# Case Study: A Nanobody Against the Flagellar Rod Protein FlgC

The target is FlgC, a Pseudomonadota protein that forms part of the rod in the bacterial flagellum's basal body. The binder is a nanobody, a single antibody domain that recognizes its target mainly through three loops, CDR1, CDR2 and CDR3. Residues in both chains are numbered sequentially along the sequences shown.

Target, FlgC: MQLSTNMSIQDVIAFGLKHEKARVEAASYNIAIANVALPHKDASSVLQVKTHPNFLNDIKNNVYLDNVANFKTRSAYEPNHPLADSKGMVFYPEINTATEMATLVSASRAYDANIRIFNSIKDMTAKAYEIGK

Binder, starting design: DVQLQESGGGLVQAGGSLRLSCAASGSVSSFLSMGWWRQAPGKEREFVARITPLGRTELADSVKGRFTISIDSAENTLALQMNRLKPEDTAVYYCFAQTSSGYWGQGTQVTVSS

Structure prediction before any mutation:
């Protein structure tokens, strides 16, 4: 049996899909929480995409979401807000929504492009096997 | 306006479990966030757990590994599963739903005896 496998091509495509999907998820989440009041000033909510060090047996699972280490909050004086502290302060994530929106758009387009590439490679592989039969 | 009604509180021995529910007059999936706060006698109200947009959850460090928060879309409720309860968990538990402002429930008493 001849296995026509290109594990490096398939692994690159799978990594790209997972990476762009993770970027879409992080950006979508950060936009959604930009105006959601935090339970306290030290709450850690803002997400970023991270990768593990490259391991041959873990390349497909080396993309994950994690909290931003340098997470910043902004405060506002809103003494009547239900989540106001004893000083009347409410805390929000300090998120640049324009940057997150740009990331969301670019990652969404890259994800769609990778899907089209994956499907085209799958189609060509299936046709090659049919021809050789 | 949003109306919130907590249920499931009560008296339980240390190490026991309780499940709190919060029924909302609107769809629970439409809120920006929902969560649980608690207030012990003589203390300020403190954060317990919340669900943020896209279904992500956050829990206070004091309850991580013991409490689980979830939405039951079929029942239109927010739930808090509390396991391995400690006397320190004794408090009135309040449901909170976040819109452009925010709404508190009336609270349900949880008492954990030693």
């Amino acid at each position: 049996m001849q296995l026509s496998t290109n594990m490096s091509i398939q692994d690159v495509i799978a990594f790209g899909l997972k990476h762009e999907k993770a970027r879409v998820e992080a950006a979508s989440y950060n936009i959604a929480i930009a105006n959601v009041a935090l339970p306290h000033k030290d709450a850690s909510s803002v997400l970023q995409v991270k990768t593990h060090p490259n391991f041959l047996n873990d390349i497909k699972n080396n993309v994950y979401l994690d909290n931003v280490a340098n997470f910043k909050t902004r405060s506002a004086y809103e003494p009547n807000h239900p989540l106001a502290d004893s000083k009347g302060m409410v805390f929000y994530p300090e998120i640049n929504t324009a940057t997150e929106m740009a990331t969301l758009v670019s990652a969404s387009r890259a994800y769609d492009a990778n899907i089209r590439i994956f499907n085209s490679i799958k189609d060509m592989t299936a046709k090659a096997y049919e021809i050789g039969k | 306006d949003v109306q919130l009604q907590e249920s499931g509180g009560g008296l339980v021995q240390a190490g026991g479990s309780l499940r709190l529910s919060c029924a909302a007059s609107g769809s629970v999936s439409s809120f920006l966030s929902m969560g649980w706060w608690r207030q012990a006698p003589g203390k300020e109200r403190e954060f317990v757990a919340r669900i943020t947009p896209l279904g992500r959850t956050e829990l206070a460090d004091s309850v991580k590994g013991r409490f689980t928060i979830s939405i039951d879309s079929a029942e239109n409720t927010l739930a808090l599963q509390m396991n391995r309860l400690k006397p320190e968990d004794t408090a009135v538990y309040y449901c909170f739903a976040q819109t452009s402002s925010g709404y508190w429930g009336q609270g349900t008493q949880v008492t954990v005896s030693s």

Every structure and every binding outcome described here was computed by a structure prediction model; none was measured in an assay.

The site on FlgC combines a helix carrying Y29, A32 and I33, a loop running from V36 to H40, a small polar stretch at A43 to S45, strand residues L47 and L65 to N67, and a second loop with P82 and L83. It is largely greasy, with polar groups at its edges and one acid, D66.

In the starting model, the binder's CDR2 covered much of this surface. R50 hydrogen-bonded to S45 and to the backbone of A37, T52 hydrogen-bonded to Y29, P53 sat against A32, I33 and V36, and E58 hydrogen-bonded to S45. L32 of CDR1 met V36. F96 of CDR3 and the framework residue W104 lay against P82 and L83, while W37 and F47, also framework, contacted P39. This design was the first reference.

## 1. S33R, R56K and S101L

Three substitutions came together: S to R at position 33 in CDR1, R to K at position 56 in CDR2, and S to L at position 101 in CDR3. The old S33 lightly touched V36, R56 lay along Y29 and L47, and S101 grazed H81 and P82.

Predicted binding was far weaker, and the reference stayed. The model gave no trustworthy placement, so the new contacts cannot be read. One plausible inference is that R33 brought a charge close to greasy V36, but the three changes cannot be separated.

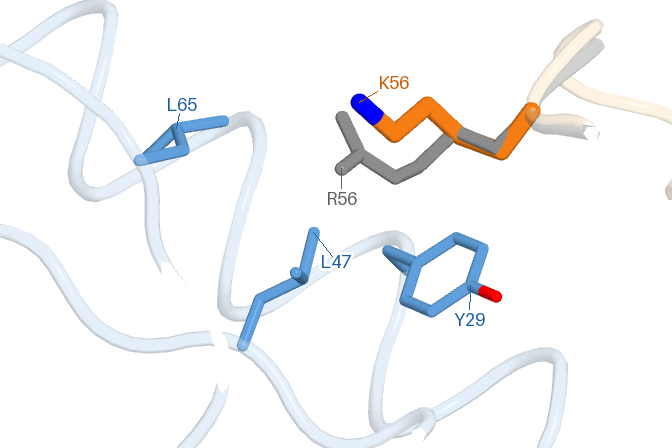
R to K at position 56, with the variant laid onto the reference pose, near Y29, L47 and L65 of the target; the old side chain is gray, the new one orange and the target's residues blue. Dashes in these pictures mark polar contacts in a single prediction; a bond that most other predictions lack is treated as absent in the text.

## 2. T52I, L54V and R56K

All three substitutions fell in CDR2: T to I at position 52, L to V at position 54, and R to K at position 56. In the reference, T52 hydrogen-bonded to Y29, L54 rested on S28 and Y29, and R56 covered Y29 and L47.

This variant came out about level with the reference, which was kept. The binder shifted in the model. I52 now met S45, V54 met L65, and K56 formed a salt bridge with D66. L32 gained a backbone hydrogen bond to Y29, while E58 lost its bond to S45. Gains and losses may roughly have cancelled. K56 was tolerated in this company, which makes it a less likely sole cause of the previous variant's weakness.

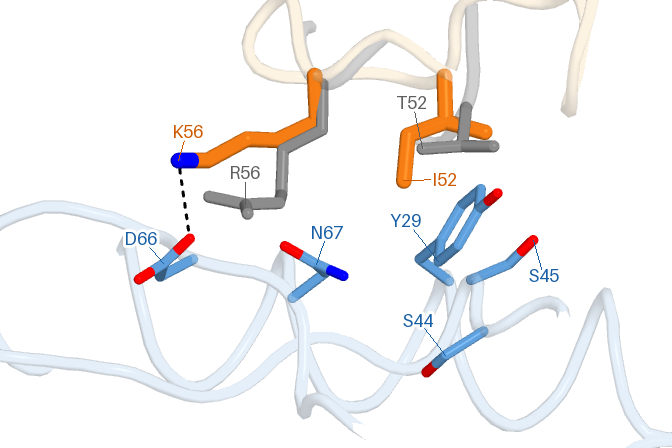
T to I at position 52 and R to K at position 56, with the old binder laid onto the new pose, near Y29, S44, S45, D66 and N67 of the target.

## 3. T52N, L54F and S100Y

Here T became N at position 52, L became F at position 54, and S became Y at position 100 in CDR3. T52 and L54 made the contacts already described, centered on Y29, while S100 had no steady contact with the target.

Predicted binding was stronger, so this variant became the reference. The pose shifted again. F54 now reached E25, Y29, L47 and L65, N52 lightly touched Y29, L47 and N67, and Y100 brushed A32 and V36. L32 gained a backbone hydrogen bond to Y29 and contact with I33, although P53 lost A32 and I33. The broad aromatic face of F54 probably suits this greasy pocket, but its share of the gain is not isolated.

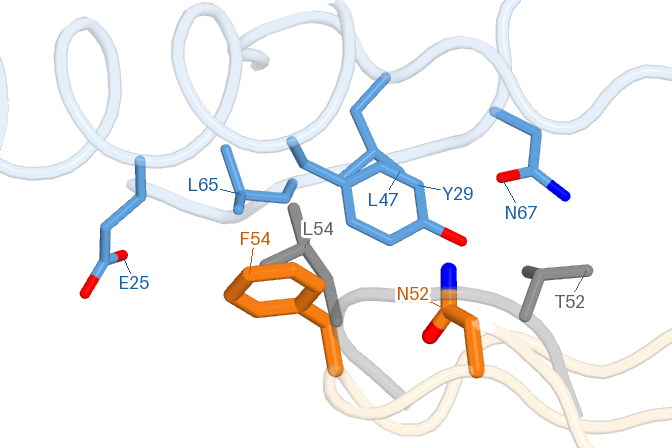
T to N at position 52 and L to F at position 54, with the old binder laid onto the new pose, near E25, Y29, L47, L65 and N67 of the target.

## 4. R56S and E58L

Two CDR2 residues changed: R to S at position 56 and E to L at position 58. In the new reference, R56 formed a salt bridge with D66, and E58 hydrogen-bonded to H40.

The result was far weaker predicted binding, and the reference held. No reliable pose emerged. Neither S nor L can replace the charged partner of D66 or the acid's bond to H40, so the loss of both polar links is a reasonable inference.

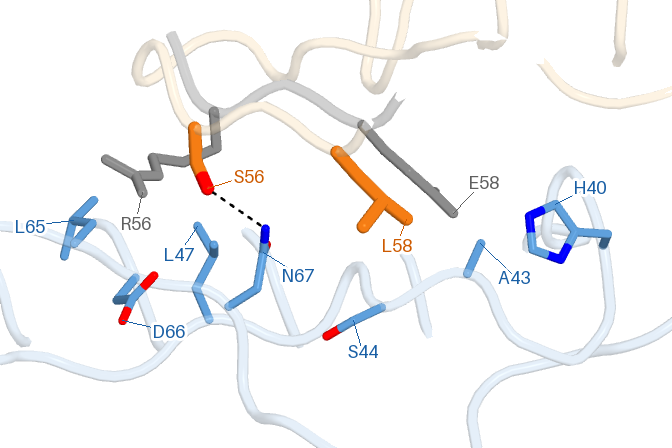
R to S at position 56 and E to L at position 58, near H40, A43, S44, L47, L65, D66 and N67 of the target.

## 5. F54V, E58Q and Y100S

This variant carried F to V at position 54, E to Q at position 58, and Y to S at position 100. F54 filled the space among E25, Y29, L47 and L65, E58 bonded to H40, and Y100 lightly touched A32 and V36.

The model rated it far weaker than the reference, which stayed in place, and offered no dependable placement. V is smaller than F and has no aromatic ring, so poorer filling of the greasy pocket may have contributed. Q58 also removed a negative charge, and the effects cannot be divided.

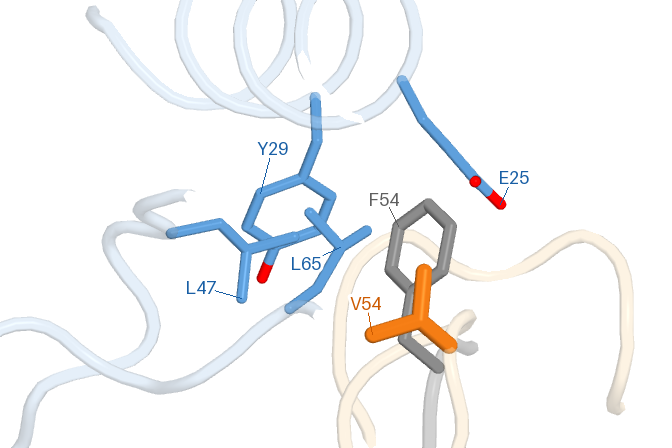
F to V at position 54, near E25, Y29, L47 and L65 of the target.

## 6. F54N, R56Y and Y100A

The substitutions were F to N at position 54, R to Y at position 56, and Y to A at position 100. They replaced the aromatic contact with Y29, L47 and L65, the salt bridge to D66, and the light touch on A32 and V36.

Again the reference was retained, because predicted binding was far weaker. The complex could not be placed with confidence. A polar N facing L47 and L65 is a likely handicap, and Y56 could not offer D66 a positive charge.

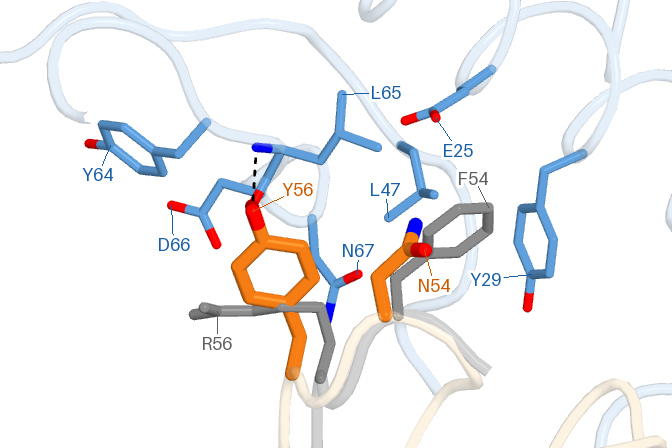
F to N at position 54 and R to Y at position 56, near E25, Y29, L47, Y64, L65, D66 and N67 of the target.

## 7. L32W and Y100F

L became W at position 32 in CDR1, and Y became F at position 100 in CDR3. L32 made a backbone hydrogen bond to Y29 and lay against Y29, A32 and I33; Y100 only grazed A32 and V36.

Despite a readable pose, predicted binding was far weaker, and the reference did not change. W32 kept all the contacts of L32 and added V36, while F100 still touched A32 lightly. The contacts therefore do not explain the drop. This is a useful caution: more contact does not guarantee a better prediction.

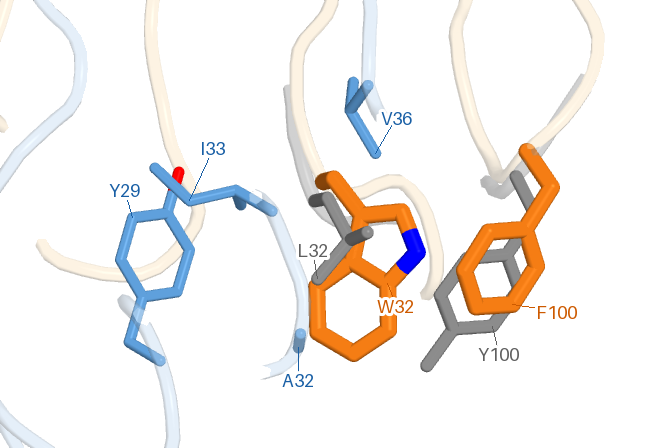
L to W at position 32 and Y to F at position 100, near Y29, A32, I33 and V36 of the target.

## 8. R50L and F96W

R was replaced by L at position 50 in CDR2, and F by W at position 96 in CDR3. R50 lay on P39 and hydrogen-bonded to S45 and to the backbone of S44. F96 met L83.

Far weaker predicted binding followed, leaving the reference untouched. No pose was secure enough to interpret. L50 has no polar group with which to replace the hydrogen bonds to S44 and S45, a probable part of the loss; the contribution of W96 is unknown.

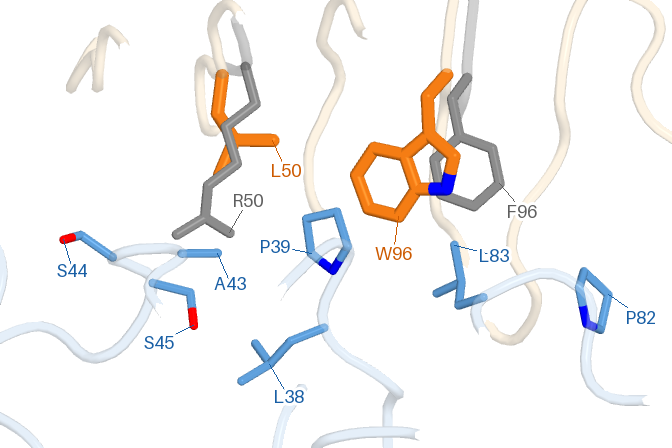
R to L at position 50 and F to W at position 96, near L38, P39, A43, S44, S45, P82 and L83 of the target.

## 9. R56M and F96L

This pair exchanged R for M at position 56 and F for L at position 96. R56 formed the salt bridge with D66, and F96 lay against L83.

Predicted binding was stronger, and this variant became the new reference. M56 gave up the salt bridge but covered L47, L65 and D66. L96 kept the contact with L83, and W104 gained P82, while F47 lost H40. A flexible, uncharged side chain probably suits L47 and L65, though the gain belongs to the pair.

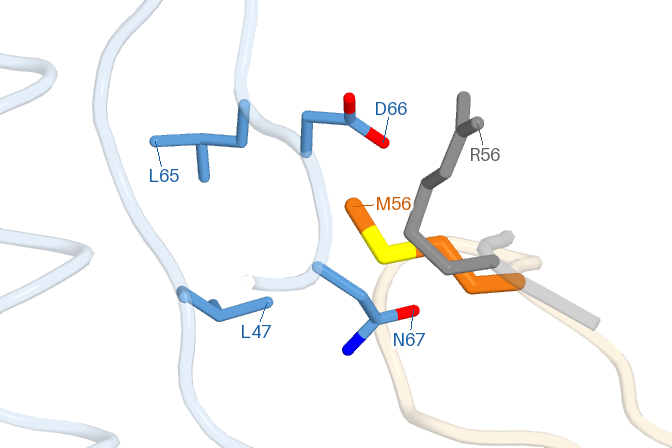
R to M at position 56, near L47, L65, D66 and N67 of the target.

## 10. P53L, L96R and T99I

The three substitutions were P to L at position 53 in CDR2, and L to R at position 96 and T to I at position 99 in CDR3. P53 rested on Y29, L96 on L83, and T99 skimmed V36.

The variant was predicted to bind far more weakly, so the reference remained. Its pose was too uncertain to read. Placing a charged R where L96 had met greasy L83 is the clearest likely fault, but P53L and T99I may also have mattered.

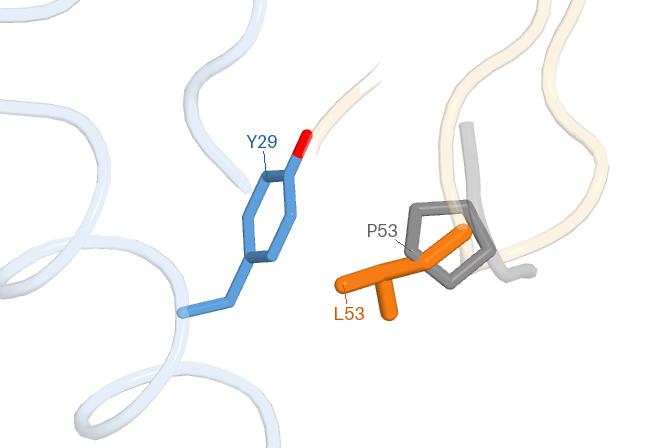
P to L at position 53, with the variant laid onto the reference pose, near Y29 of the target.

## 11. N52R and E58D

Within CDR2, N became R at position 52 and E became D at position 58. N52 lightly touched Y29 and L47, and E58 hydrogen-bonded to H40.

Although the pose was readable, predicted binding was far weaker and the reference was kept. R52 lay on Y29 and hydrogen-bonded to N67 and the backbone of S45, while D58 bonded to N67 instead of H40. Elsewhere, W37 lost L83 and F47 lost P39. D is shorter than E, which may explain the lost H40 bond, but the new polar contacts leave the size of the drop unexplained.

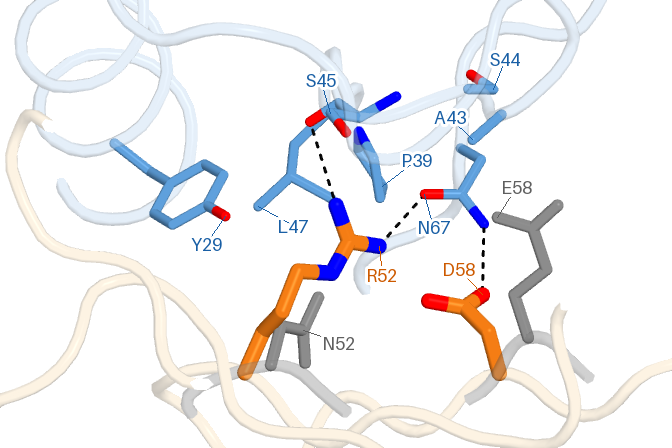
N to R at position 52 and E to D at position 58, near Y29, P39, A43, S44, S45, L47 and N67 of the target.

## 12. L32M, R50P and F54V

L changed to M at position 32, R to P at position 50, and F to V at position 54. These sites supplied, respectively, the contacts with Y29, A32 and I33; the hydrogen bonds to S44 and S45; and the contacts with Y29, L47 and L65.

Predicted binding fell far below that of the reference, which stayed. No confident arrangement was found. P50 cannot make the side-chain hydrogen bonds of R50, a likely cost, but the other two changes also altered central contacts.

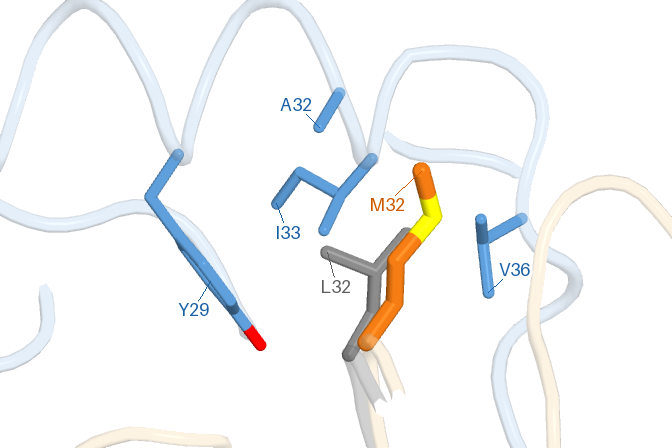
L to M at position 32, with the variant laid onto the reference pose, near Y29, A32, I33 and V36 of the target.

## 13. F54Y, M56R and Q98Y

F became Y at position 54, M became R at position 56, and Q became Y at position 98 in CDR3. F54 and M56 shared L47 and L65, while Q98 lay on V36 and hydrogen-bonded to the backbone of A37.

The prediction was far weaker binding, with no change of reference and no reliable pose. R56 had served in an earlier reference, so it is not inherently unsuitable. Y54 added a polar hydroxyl to a side chain in a greasy pocket, which may have hurt, but Y98 is an equally open suspect.

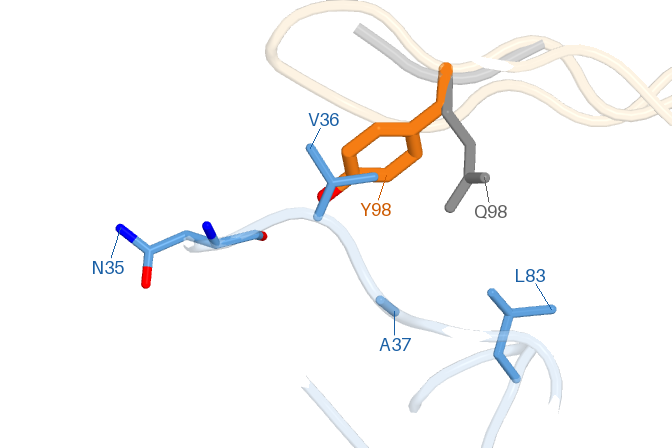
Q to Y at position 98, with the variant laid onto the reference pose, near N35, V36, A37 and L83 of the target.

## 14. R50S and Y100F

R became S at position 50, and Y became F at position 100. R50 held P39, S45 and the backbone of S44; Y100 lay against A32.

Predicted binding was far weaker, and the reference carried on. S50 had no steady contact with the target, and F100 only brushed N35 and V36. E58 exchanged its H40 bond for one to the backbone of S44, and F47 lost P39. The short S side chain probably could not span the space filled by R50.

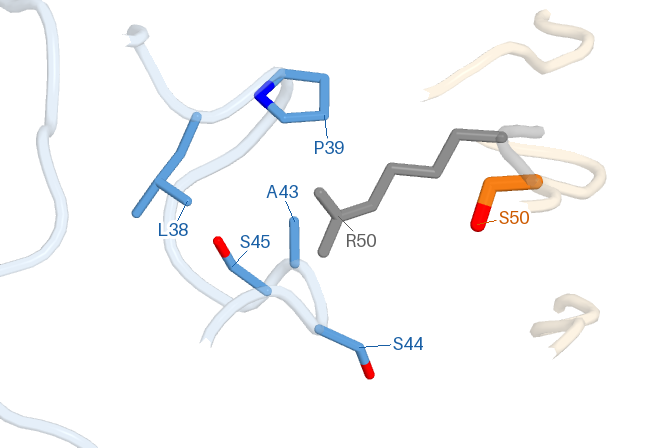
R to S at position 50, near L38, P39, A43, S44 and S45 of the target.

## 15. P53L and E58R

P was changed to L at position 53, and E to R at position 58. P53 met Y29, and E58 hydrogen-bonded to H40.

This variant was predicted to be a far weaker binder and left the reference in place. The model could not position it reliably. Reversing the charge at position 58 probably disrupted the setting around H40, although P53L cannot be excluded as a cause.

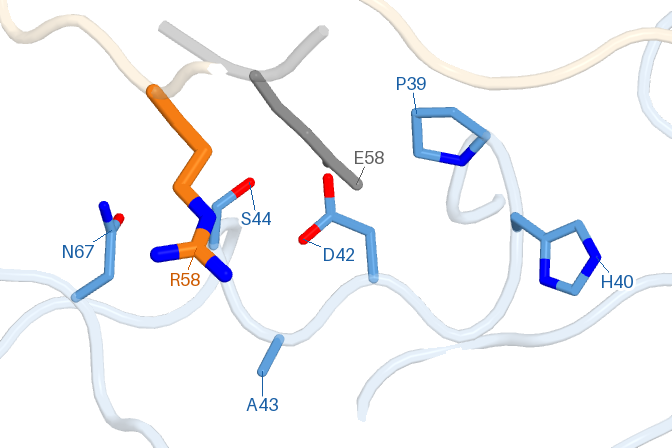
E to R at position 58, near P39, H40, D42, A43, S44 and N67 of the target.

## 16. E58L and L96V

E became L at position 58, and L became V at position 96. E58 supplied the hydrogen bond to H40, and L96 the contact with L83.

Predicted binding was far weaker, so the reference stood. L58 met A43 rather than bonding to H40, V96 had no steady contact, and R50 lost both P39 and its bond to S45. The shorter V probably fell short of L83, while L58 could not form the polar link.

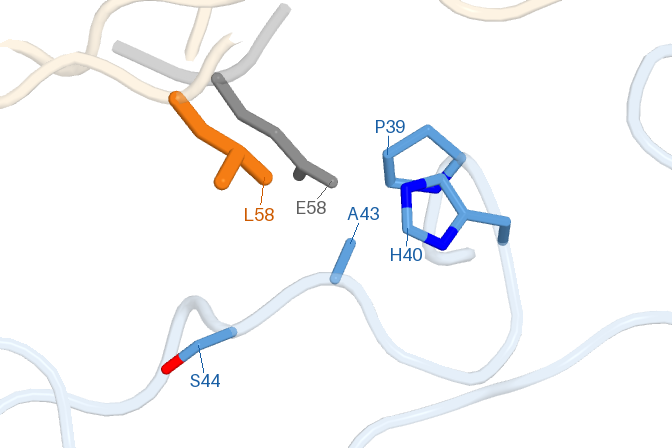
E to L at position 58, near P39, H40, A43 and S44 of the target.

## The final design

The best design was the variant carrying R56M and F96L on top of T52N, L54F and S100Y. Its predicted binding was far stronger than that of the starting design, and its modelled interface was confident.

Binder, final design: DVQLQESGGGLVQAGGSLRLSCAASGSVSSFLSMGWWRQAPGKEREFVARINPFGMTELADSVKGRFTISIDSAENTLALQMNRLKPEDTAVYYCLAQTYSGYWGQGTQVTVSS

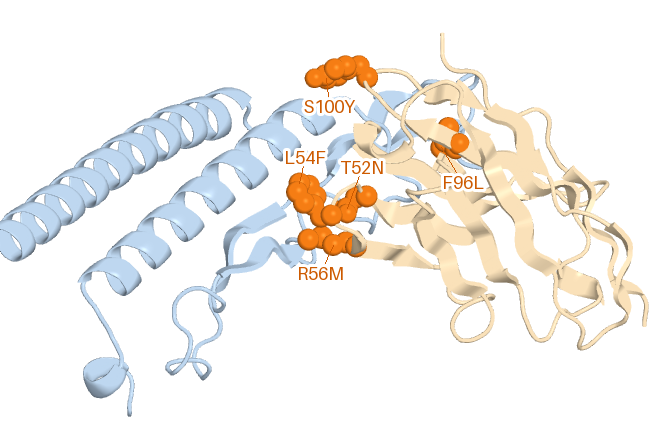
The whole final complex, with the target pale blue, the binder pale orange, and the side chains that differ from the starting design shown as orange spheres.

## What this target wants from a binder

The predictions favor a greasy CDR2 center with polar anchors beside it. At position 54, F suits the pocket formed by Y29, L47 and L65; variants with V, N or Y there were far weaker than the F54 references, though always with other changes. At position 56, M covers L47 and L65 well. R also served, through D66, so a positive charge is workable but not required.

The polar anchors are R50, which reaches S45 and the backbone of S44, and E58, which bonds to H40. Replacing R50 with L, P or S, or E58 with L, Q, D or R, always accompanied far weaker predictions. Partner changes keep the blame shared, but both residues are best left alone.

Around them, the predictions favor L32 beside Y29, A32 and I33, P53 on Y29, and Q98 near V36 and A37. At position 96, a greasy side chain that reaches L83 is favored: F and L both appeared in references, whereas variants with R, V or W were far weaker. Y100 makes a modest contact with A32, and its replacements also fared poorly in combination.

What to avoid is charge or polarity facing the greasy patches, side chains too short to reach their partners, and the loss of the R50 and E58 bonds. Extra contacts alone are a poor guide, as W32 and R52 showed.